The starting design is an antibody Fv set against human bone morphogenetic protein 3. Its heavy chain rests on the target's tryptophans and pairs with nearby aspartates, while its light chain covers an adjoining patch of hydrophobic and charged residues.

Target: QWIEPRNCARRYLKVDFADIGWSEWIISPKSFDAYYCSGACQFPMPKSLKPSNHATIQSIVRAVGVVPGIPEPCCVPEKMSSLSILFFDENKNVVLKVYPNMTVESCACR

Starting design: VH: QVQLVQSGAEVKKPGASVKVSCKASGYSLLIVVVNWMRQAPGQGLEWMGWIKRFLSGTTYADKFQGRVTFTLDTSISTAYMELSRLRSDDTAVYYCARSGRRRSDGKRESIWGQGTLVTVSS VL: DVVMTQSPLSLPVTLGQPASISCRSSQSNDNLYGKTYLHWYLQKPGQSPQLLIYEVSNRASGVPDRFSGSGSGTDFTLKISRVEAEDVGVYYCMQSLYSRKTFGQGTKLEIK

A model of the two together, with the target as the first chain:
Amino acid sequence: QWIEPRNCARRYLKVDFADIGWSEWIISPKSFDAYYCSGACQFPMPKSLKPSNHATIQSIVRAVGVVPGIPEPCCVPEKMSSLSILFFDENKNVVLKVYPNMTVESCACR
Amino acid sequence: QVQLVQSGAEVKKPGASVKVSCKASGYSLLIVVVNWMRQAPGQGLEWMGWIKRFLSGTTYADKFQGRVTFTLDTSISTAYMELSRLRSDDTAVYYCARSGRRRSDGKRESIWGQGTLVTVSS
Amino acid sequence: DVVMTQSPLSLPVTLGQPASISCRSSQSNDNLYGKTYLHWYLQKPGQSPQLLIYEVSNRASGVPDRFSGSGSGTDFTLKISRVEAEDVGVYYCMQSLYSRKTFGQGTKLEIK
């Protein structure tokens, strides 16, 4: 069975702290939507894949074929957001702390 | 399946130190929390503390503060517990255990190492 | 530190009969966020301890439904509806409030 490669996009991923054994010390949240980036950055890359100028050039050079072994650009996070986590610290305190780059908001070819 | 394999039994003199290893097979310790417990002969379980990678932290039970050190070597998926200034009442079986995670059946699992006997005798 | 007190410490039981183990905490195990961090472990002869019940009443993976837990605040109970030979061992309650853990003294269950 042959299936066309999917284009670079944000894919759903829910991280449940119980699934990885962290619920013993994390009070809140119980889970969060982390998402991830996956998919192809194929030539020609539409603007919807948000390619950098470098990725556009790399894709063109690969498609022309003058330099062997050039890979496609990578599907990676472009914009990310933070997550606030409430947890127990080592001194019996309850701590609320904001962690950057926990959730993918958009993906791009780079 | 996942196993925690601990180092072998040790005999030590009072005042010495011991370092017990706990190696995870099947996956990296980077995503779990490791607890350390001990059990003196014929007695109950005693929690010594834990080490976690995410949010960087080590918690030692008050009784062991200043004498115990937990470390992780993520390159070989191994956790270590070192107890210093040993006394005869530190004779016990020492266990590592990872935090229970939810299995595919929706229920929490339990994974403990096989235990390491440390005997402290003059 | 939180002290966990189990009773009885020795529990001889006739095969097929029910068993009940109590665990009392020196401080409330109700947390401010709707969870109770009270757990039960079983250590069978010659084996490492294994998780039996977590968060008062949830059975761990592979634990038969004849095991049940209940309680709140400072008083907790583990029940076995019909004791089988494989249930022999030492049962521990454990609290994990504030990410610090304390075990009870253990209850040795034996078949009479």

Every structure and binding outcome here comes from a model, and none has been measured. Numbering runs sequentially along each chain. Binder residues are marked heavy or light, and unmarked ones belong to the target. Each mutant is built on and compared with the incumbent, the best design so far.

Could you say whether heavy arginine 102 to lysine favours binding?

Prediction: No, it is unfavourable. In CDR-H3, heavy Arg102 forms salt bridges with Asp16 and Asp19 and a backbone hydrogen bond with Ala18. Lysine keeps the charge, which seems insufficient in this setting, but the mutant cannot be placed reliably.

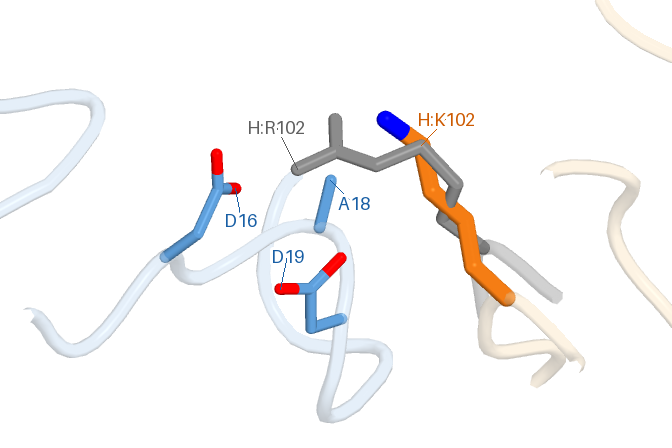
Heavy arginine 102 to lysine beside Asp16, Ala18 and Asp19, with the old side chain gray, the new orange and target residues blue. In every panel, a dashed line is a polar contact in that particular model; a bond that most other predictions lack is treated as absent in the text.

Is there any binding benefit from heavy lysine 52 to glutamine, heavy leucine 55 to phenylalanine and light tyrosine 33 to phenylalanine?

Prediction: None; they are a slight liability. Heavy Gln52 and light Phe33 keep their predecessors' partners. Heavy Phe55 trades Phe87 for Trp22, Ile26 and Ile85, while CDR-L3 loses some packing on Phe88 and Lys92, perhaps offsetting that wider reach.

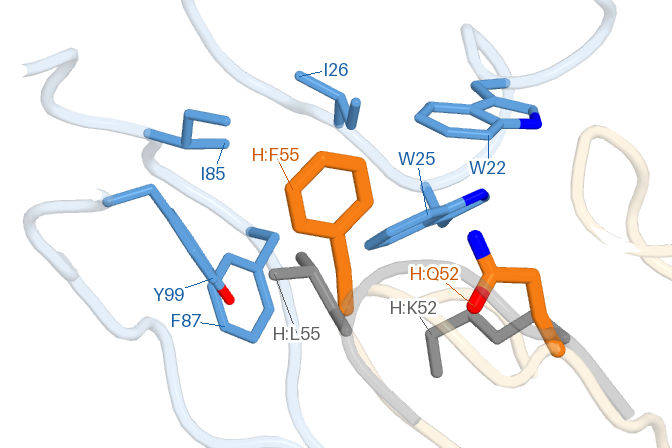
Heavy leucine 55 to phenylalanine and lysine 52 to glutamine near Trp22, Trp25 and Tyr99.

Would light arginine 100 to leucine raise or lower binding?

Prediction: Lower it slightly. This CDR-L3 arginine hydrogen-bonds to the Glu90 backbone and lies against Lys92. A leucine side chain cannot supply that bond, a plausible cost, though the new pose is uncertain.

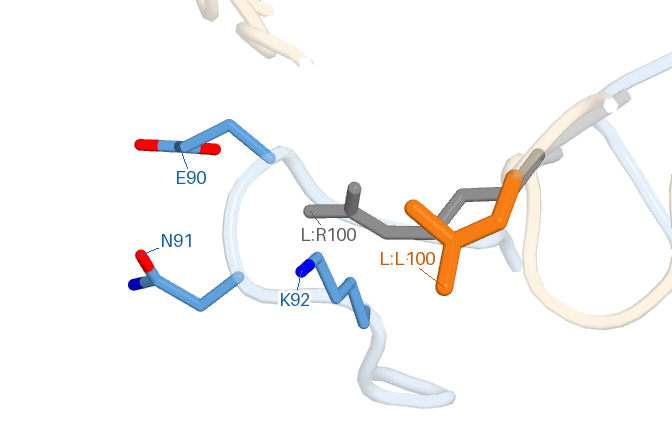
Light arginine 100 to leucine near Glu90, Asn91 and Lys92.

Are heavy isoleucine 31 to leucine, heavy lysine 52 to leucine and light serine 96 to isoleucine expected to enhance or reduce affinity?

Prediction: Enhance it, and this mutant becomes the incumbent. Heavy Leu31 keeps the backbone hydrogen bond to Trp22, heavy position 52 shifts from Trp25 to Trp22, and light Ile96 meets Glu24 where serine had no steady partner. Added hydrophobic packing may explain the joint gain.

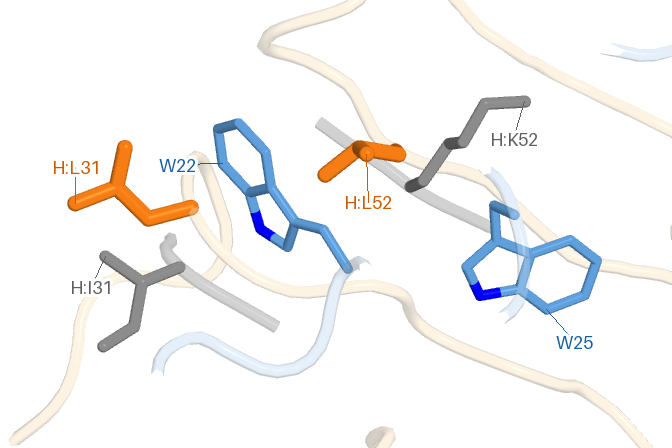
Heavy isoleucine 31 to leucine and lysine 52 to leucine beside Trp22 and Trp25.

Is light isoleucine 96 to valine favourable or unfavourable?

Prediction: Unfavourable. Both side chains touch Glu24, but valine is a carbon smaller and may fill the space less well. Light Tyr33 also loses Phe88.

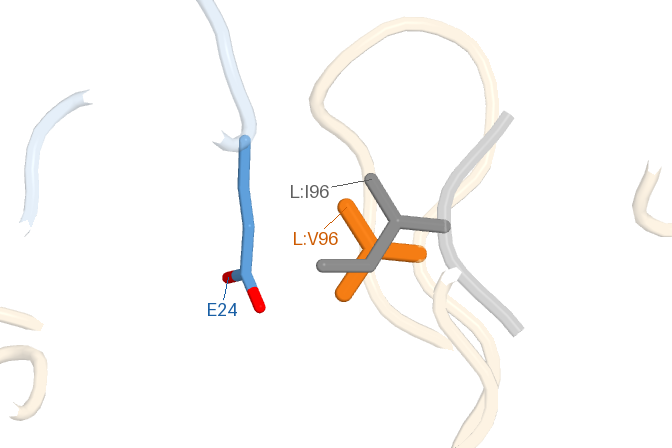
Light isoleucine 96 to valine beside Glu24.

Would you call light lysine 35 to asparagine, isoleucine 96 to valine and serine 99 to alanine a favourable set?

Prediction: Neutral, so the incumbent stays. Light Val96 still meets Glu24, light Asn35 now grazes Lys30, and light Ala99 firms up a faint contact with Trp25. The two companions apparently offset valine's cost.

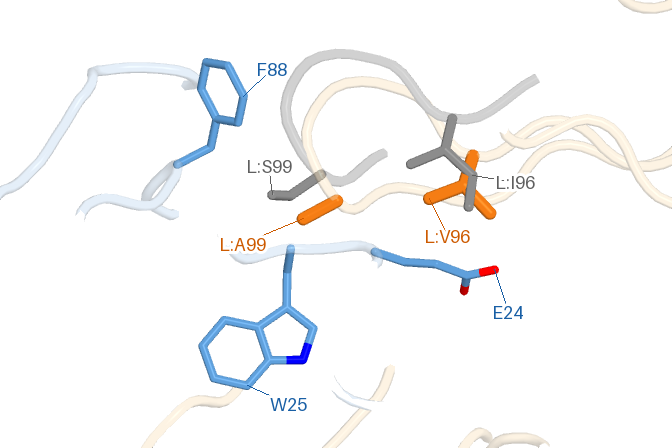
Light serine 99 to alanine and isoleucine 96 to valine near Glu24, Trp25 and Phe88.

Any benefit from heavy leucine 52 to glutamine with light isoleucine 96 to valine and light serine 99 to alanine?

Prediction: None; the set is a liability. Light Val96 keeps Glu24, and light Ala99 settles against Trp25 and Phe88. Heavy position 52 leaves Trp22 for Trp25, and backbone hydrogen bonds to Trp22 and Tyr99 disappear, suggesting that leucine helps seat the heavy loops.

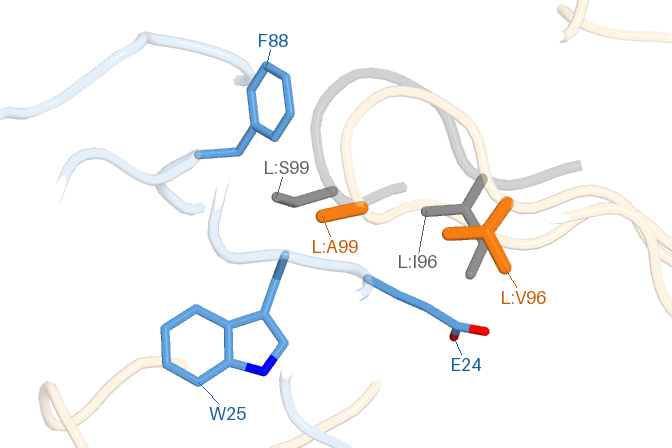
Light serine 99 to alanine and isoleucine 96 to valine with Glu24, Trp25 and Phe88.

Would heavy leucine 55 to tryptophan, heavy arginine 102 to tyrosine and light arginine 100 to lysine raise or lower binding?

Prediction: Lower it greatly. Heavy Leu55 holds Trp22 and Tyr99, heavy Arg102 pairs with Asp19, and light Arg100 bonds to Glu90. All three anchors change together, and without a dependable pose the blame cannot be divided.

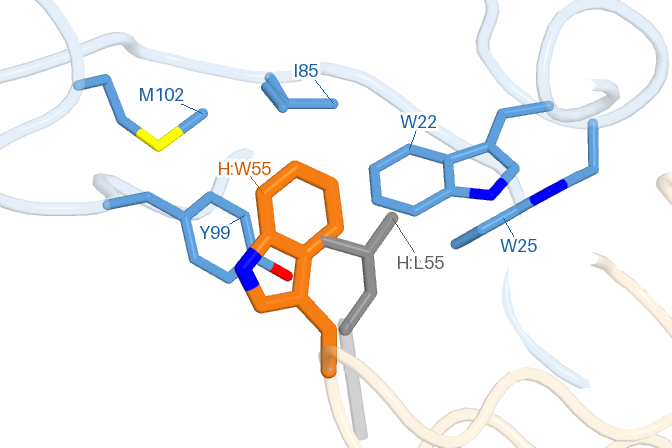
Heavy leucine 55 to tryptophan near Trp22, Trp25 and Tyr99.

Should we expect heavy glycine 57 to isoleucine, heavy serine 99 to threonine and light asparagine 31 to tyrosine to enhance or reduce affinity?

Prediction: Enhance it greatly, giving a new incumbent. Where glycine had no steady contact, heavy Ile57 in CDR-H2 lies against Trp25 and Phe87. Heavy Thr99 sits more firmly on Gly21, while light position 31 still lacks a lasting partner. Covering the aromatic rings is a likely contributor, though the mutations are not tested singly.

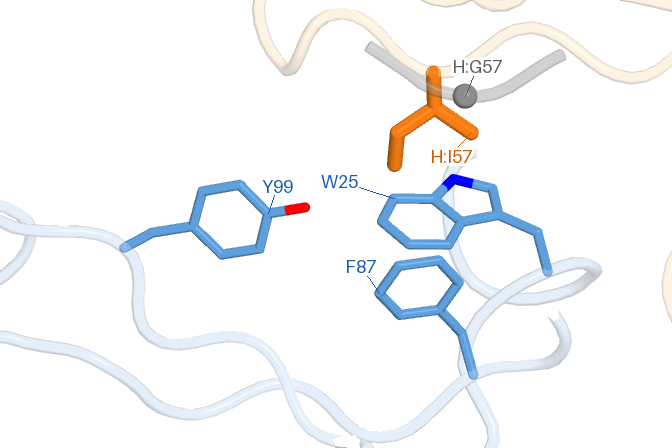
Heavy glycine 57 to isoleucine near Trp25, Phe87 and Tyr99.

Are heavy isoleucine 57 to threonine, heavy threonine 99 to aspartate and light lysine 101 to proline favourable or unfavourable?

Prediction: Unfavourable. Heavy Thr57 keeps Phe87 but loses Trp25, and heavy Asp99 loosens from Gly21, its charge perhaps unwelcome near the target's acids. Light Pro101 exchanges a faint Glu24 contact for Trp25 without rescuing the set.

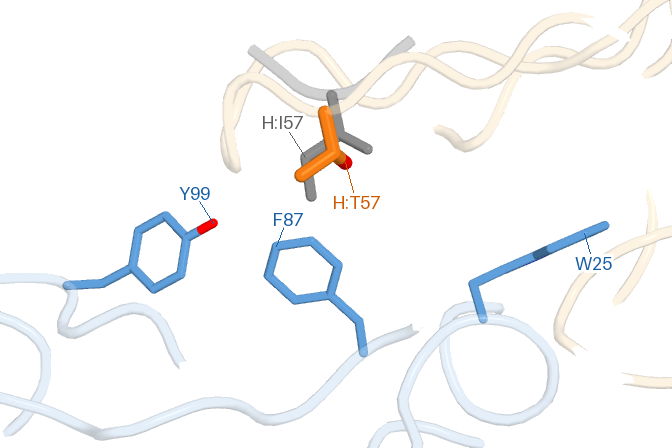
Heavy isoleucine 57 to threonine near Trp25, Phe87 and Tyr99.

Could you say whether light leucine 32 to serine is favourable?

Prediction: Neither favourable nor harmful, and it is not kept. This CDR-L1 leucine only brushes Ile27 and Phe88, so little seems lost when serine lets go.

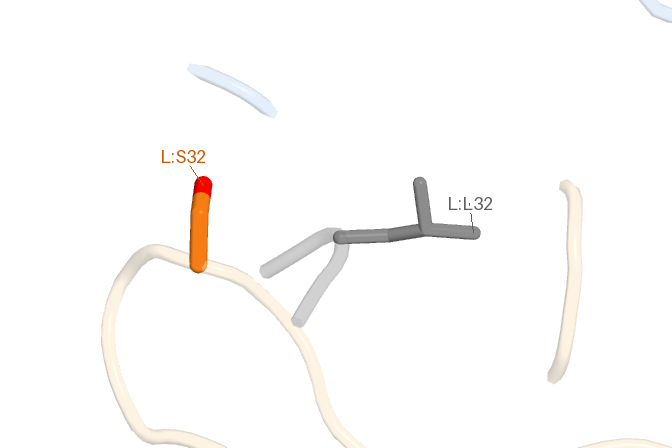
Light leucine 32 to serine, with the old binder laid onto the new pose.

Any benefit from heavy isoleucine 57 to tryptophan, heavy threonine 58 to histidine and light histidine 39 to asparagine?

Prediction: They are probably a liability. Heavy Trp57 retains Trp25 and Phe87, and heavy His58 gains a hydrogen bond to Glu90. Light Asn39, however, loses histidine's hydrogen bond to Glu24, which may matter more.

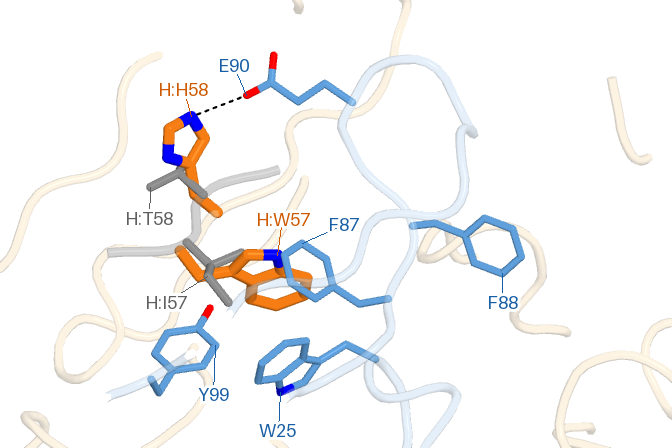
Heavy isoleucine 57 to tryptophan and threonine 58 to histidine near Trp25, Phe87 and Glu90.

Relative to the incumbent, would heavy leucine 52 to glutamine, threonine 99 to serine and arginine 101 to tyrosine raise or lower binding?

Prediction: Lower it. Heavy Ser99 and heavy Tyr101 preserve the contacts with Gly21 and Ile20. Heavy Gln52 and heavy Leu55 lose Trp22, however, and heavy Ile57 loses Trp25, which points to poorer coverage of the tryptophans.

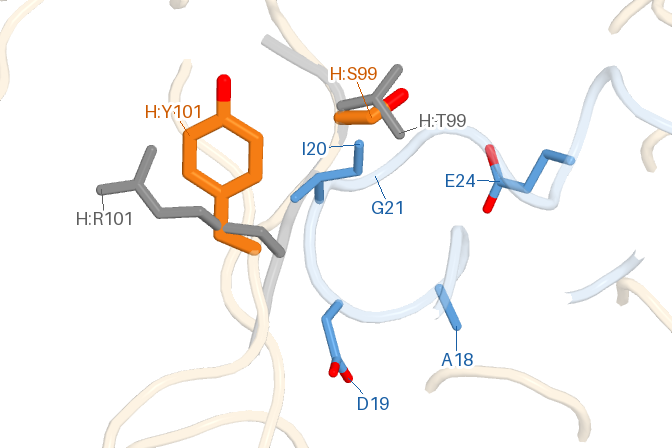
Heavy arginine 101 to tyrosine and threonine 99 to serine near Asp19, Ile20 and Gly21.

Are heavy leucine 52 to glutamine, heavy threonine 99 to asparagine and light leucine 32 to glutamate expected to enhance or reduce affinity?

Prediction: Reduce it. Heavy Asn99 adds a hydrogen bond to the Gly21 backbone and light Glu32 leans more on Phe88, but heavy Gln52 again gives up Trp22. That recurring loss suggests a nonpolar side chain suits the site, although glutamine never appears alone.

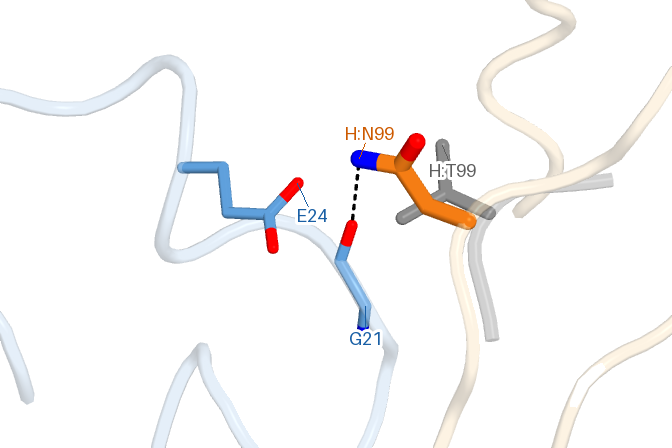
Heavy threonine 99 to asparagine near Gly21 and Glu24.

Are heavy threonine 58 to tyrosine, heavy glycine 100 to tyrosine and light serine 99 to phenylalanine favourable or unfavourable?

Prediction: Strongly unfavourable. The tyrosines, like the residues they replace, hardly engage the target. Light Phe99 spreads beyond Trp25 to Glu24, Ile26, Phe87 and Phe88, while heavy positions 52, 55 and 57 all lose Trp25. Its ring may be crowding out CDR-H2.

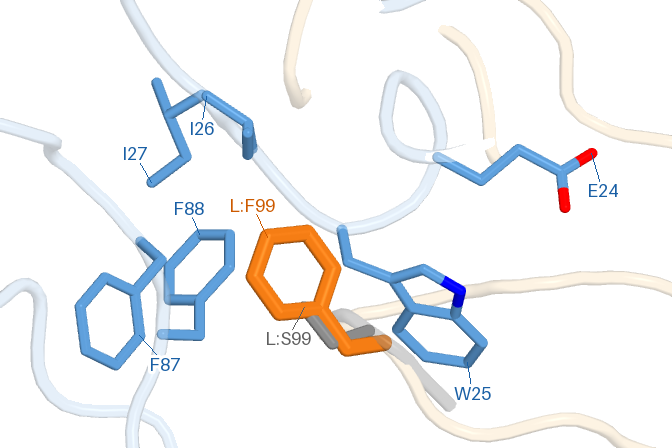
Light serine 99 to phenylalanine among Glu24, Trp25, Ile26, Phe87 and Phe88.

Would you call heavy tryptophan 50 to lysine, heavy arginine 102 to isoleucine and light tyrosine 98 to valine favourable?

Prediction: No, strongly unfavourable. Heavy Trp50 rests on Trp25, heavy Arg102 pairs with Asp19, and light Tyr98 lies against Phe88 and Lys92. Removing both rings and that salt bridge plausibly hurts, but the mutant's placement is too uncertain to read.

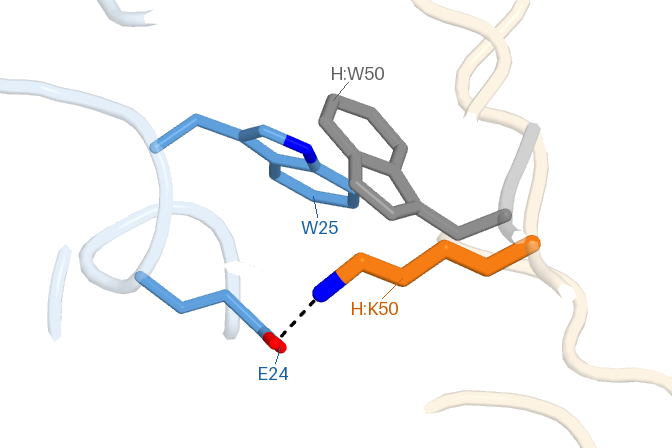
Heavy tryptophan 50 to lysine near Glu24 and Trp25.

Any benefit from heavy glycine 100 to tyrosine alone?

Prediction: No benefit, no harm, and glycine stays. Glancing contacts with Ala18 and Gly21 give way to one with Asp19. This tolerance suggests that the earlier large loss involved the accompanying mutations.

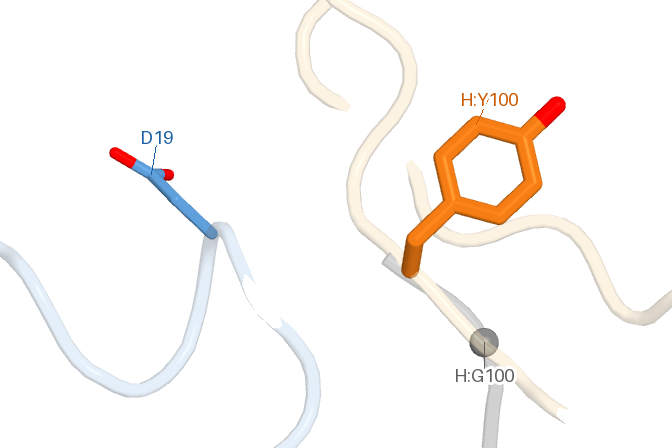
Heavy glycine 100 to tyrosine beside Asp19.

On the present incumbent, would heavy arginine 102 to lysine raise or lower binding?

Prediction: Neither, so arginine stays. Here both side chains form a salt bridge with Asp19 alone. In the starting design arginine also held Asp16 and Ala18, which may be why the same swap cost more there.

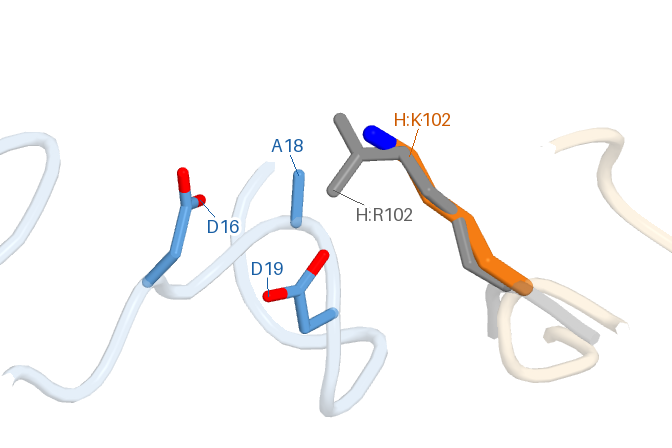
Heavy arginine 102 to lysine near Asp16, Ala18 and Asp19.

Is heavy arginine 108 to methionine expected to enhance or reduce affinity?

Prediction: Enhance it, and the mutation is kept. A salt bridge with Glu24 gives way to a faint touch, but heavy Arg102 regains Asp16 and heavy Arg101 adds Asp19 and Gly21. Giving up one charge pair may let CDR-H3 settle better.

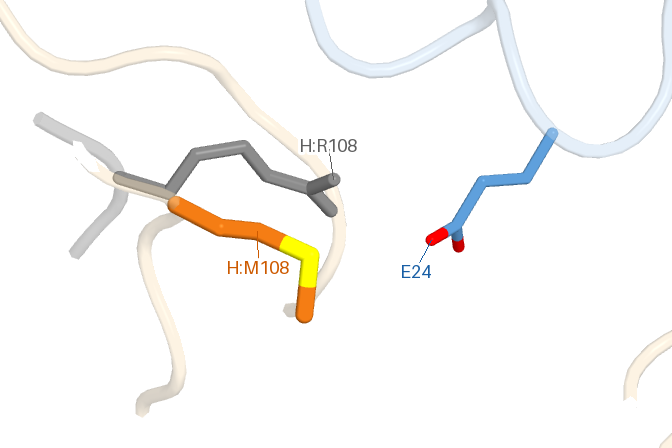
Heavy arginine 108 to methionine beside Glu24.

This mutant is the best overall, predicted to bind far better than the start. It carries heavy Leu31, Leu52, Ile57, Thr99 and Met108, with light Tyr31 and Ile96.

Final design: VH: QVQLVQSGAEVKKPGASVKVSCKASGYSLLLVVVNWMRQAPGQGLEWMGWILRFLSITTYADKFQGRVTFTLDTSISTAYMELSRLRSDDTAVYYCARTGRRRSDGKMESIWGQGTLVTVSS VL: DVVMTQSPLSLPVTLGQPASISCRSSQSNDYLYGKTYLHWYLQKPGQSPQLLIYEVSNRASGVPDRFSGSGSGTDFTLKISRVEAEDVGVYYCMQILYSRKTFGQGTKLEIK

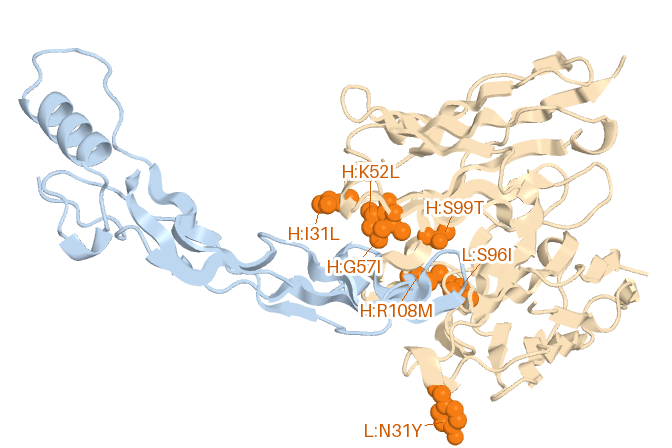
The final complex, with the target pale blue, the binder pale orange and side chains that differ from the start as orange spheres.

What, then, does this target want? The predictions favour a hydrophobic cover over its helical Trp22 and Trp25 and the strand residues Phe87 and Tyr99, built from aromatic rings at heavy 50 and 54 and aliphatic side chains at heavy 52, 55 and 57. They favour positive charge at heavy 102 facing Asp16 and Asp19, with arginine the safer choice. At Glu24 they favour packing from light Ile96 and probably the hydrogen bond from light His39, with no need for a salt bridge from heavy 108. Light Tyr33 and light Tyr98 supply rings against Phe88, and light Arg100 donates a hydrogen bond to the Glu90 backbone.

Mostly on the evidence of combined mutations, the predictions discourage polar residues at heavy 52 and 57, a bulky ring at light 99, and loss of the charge at heavy 102.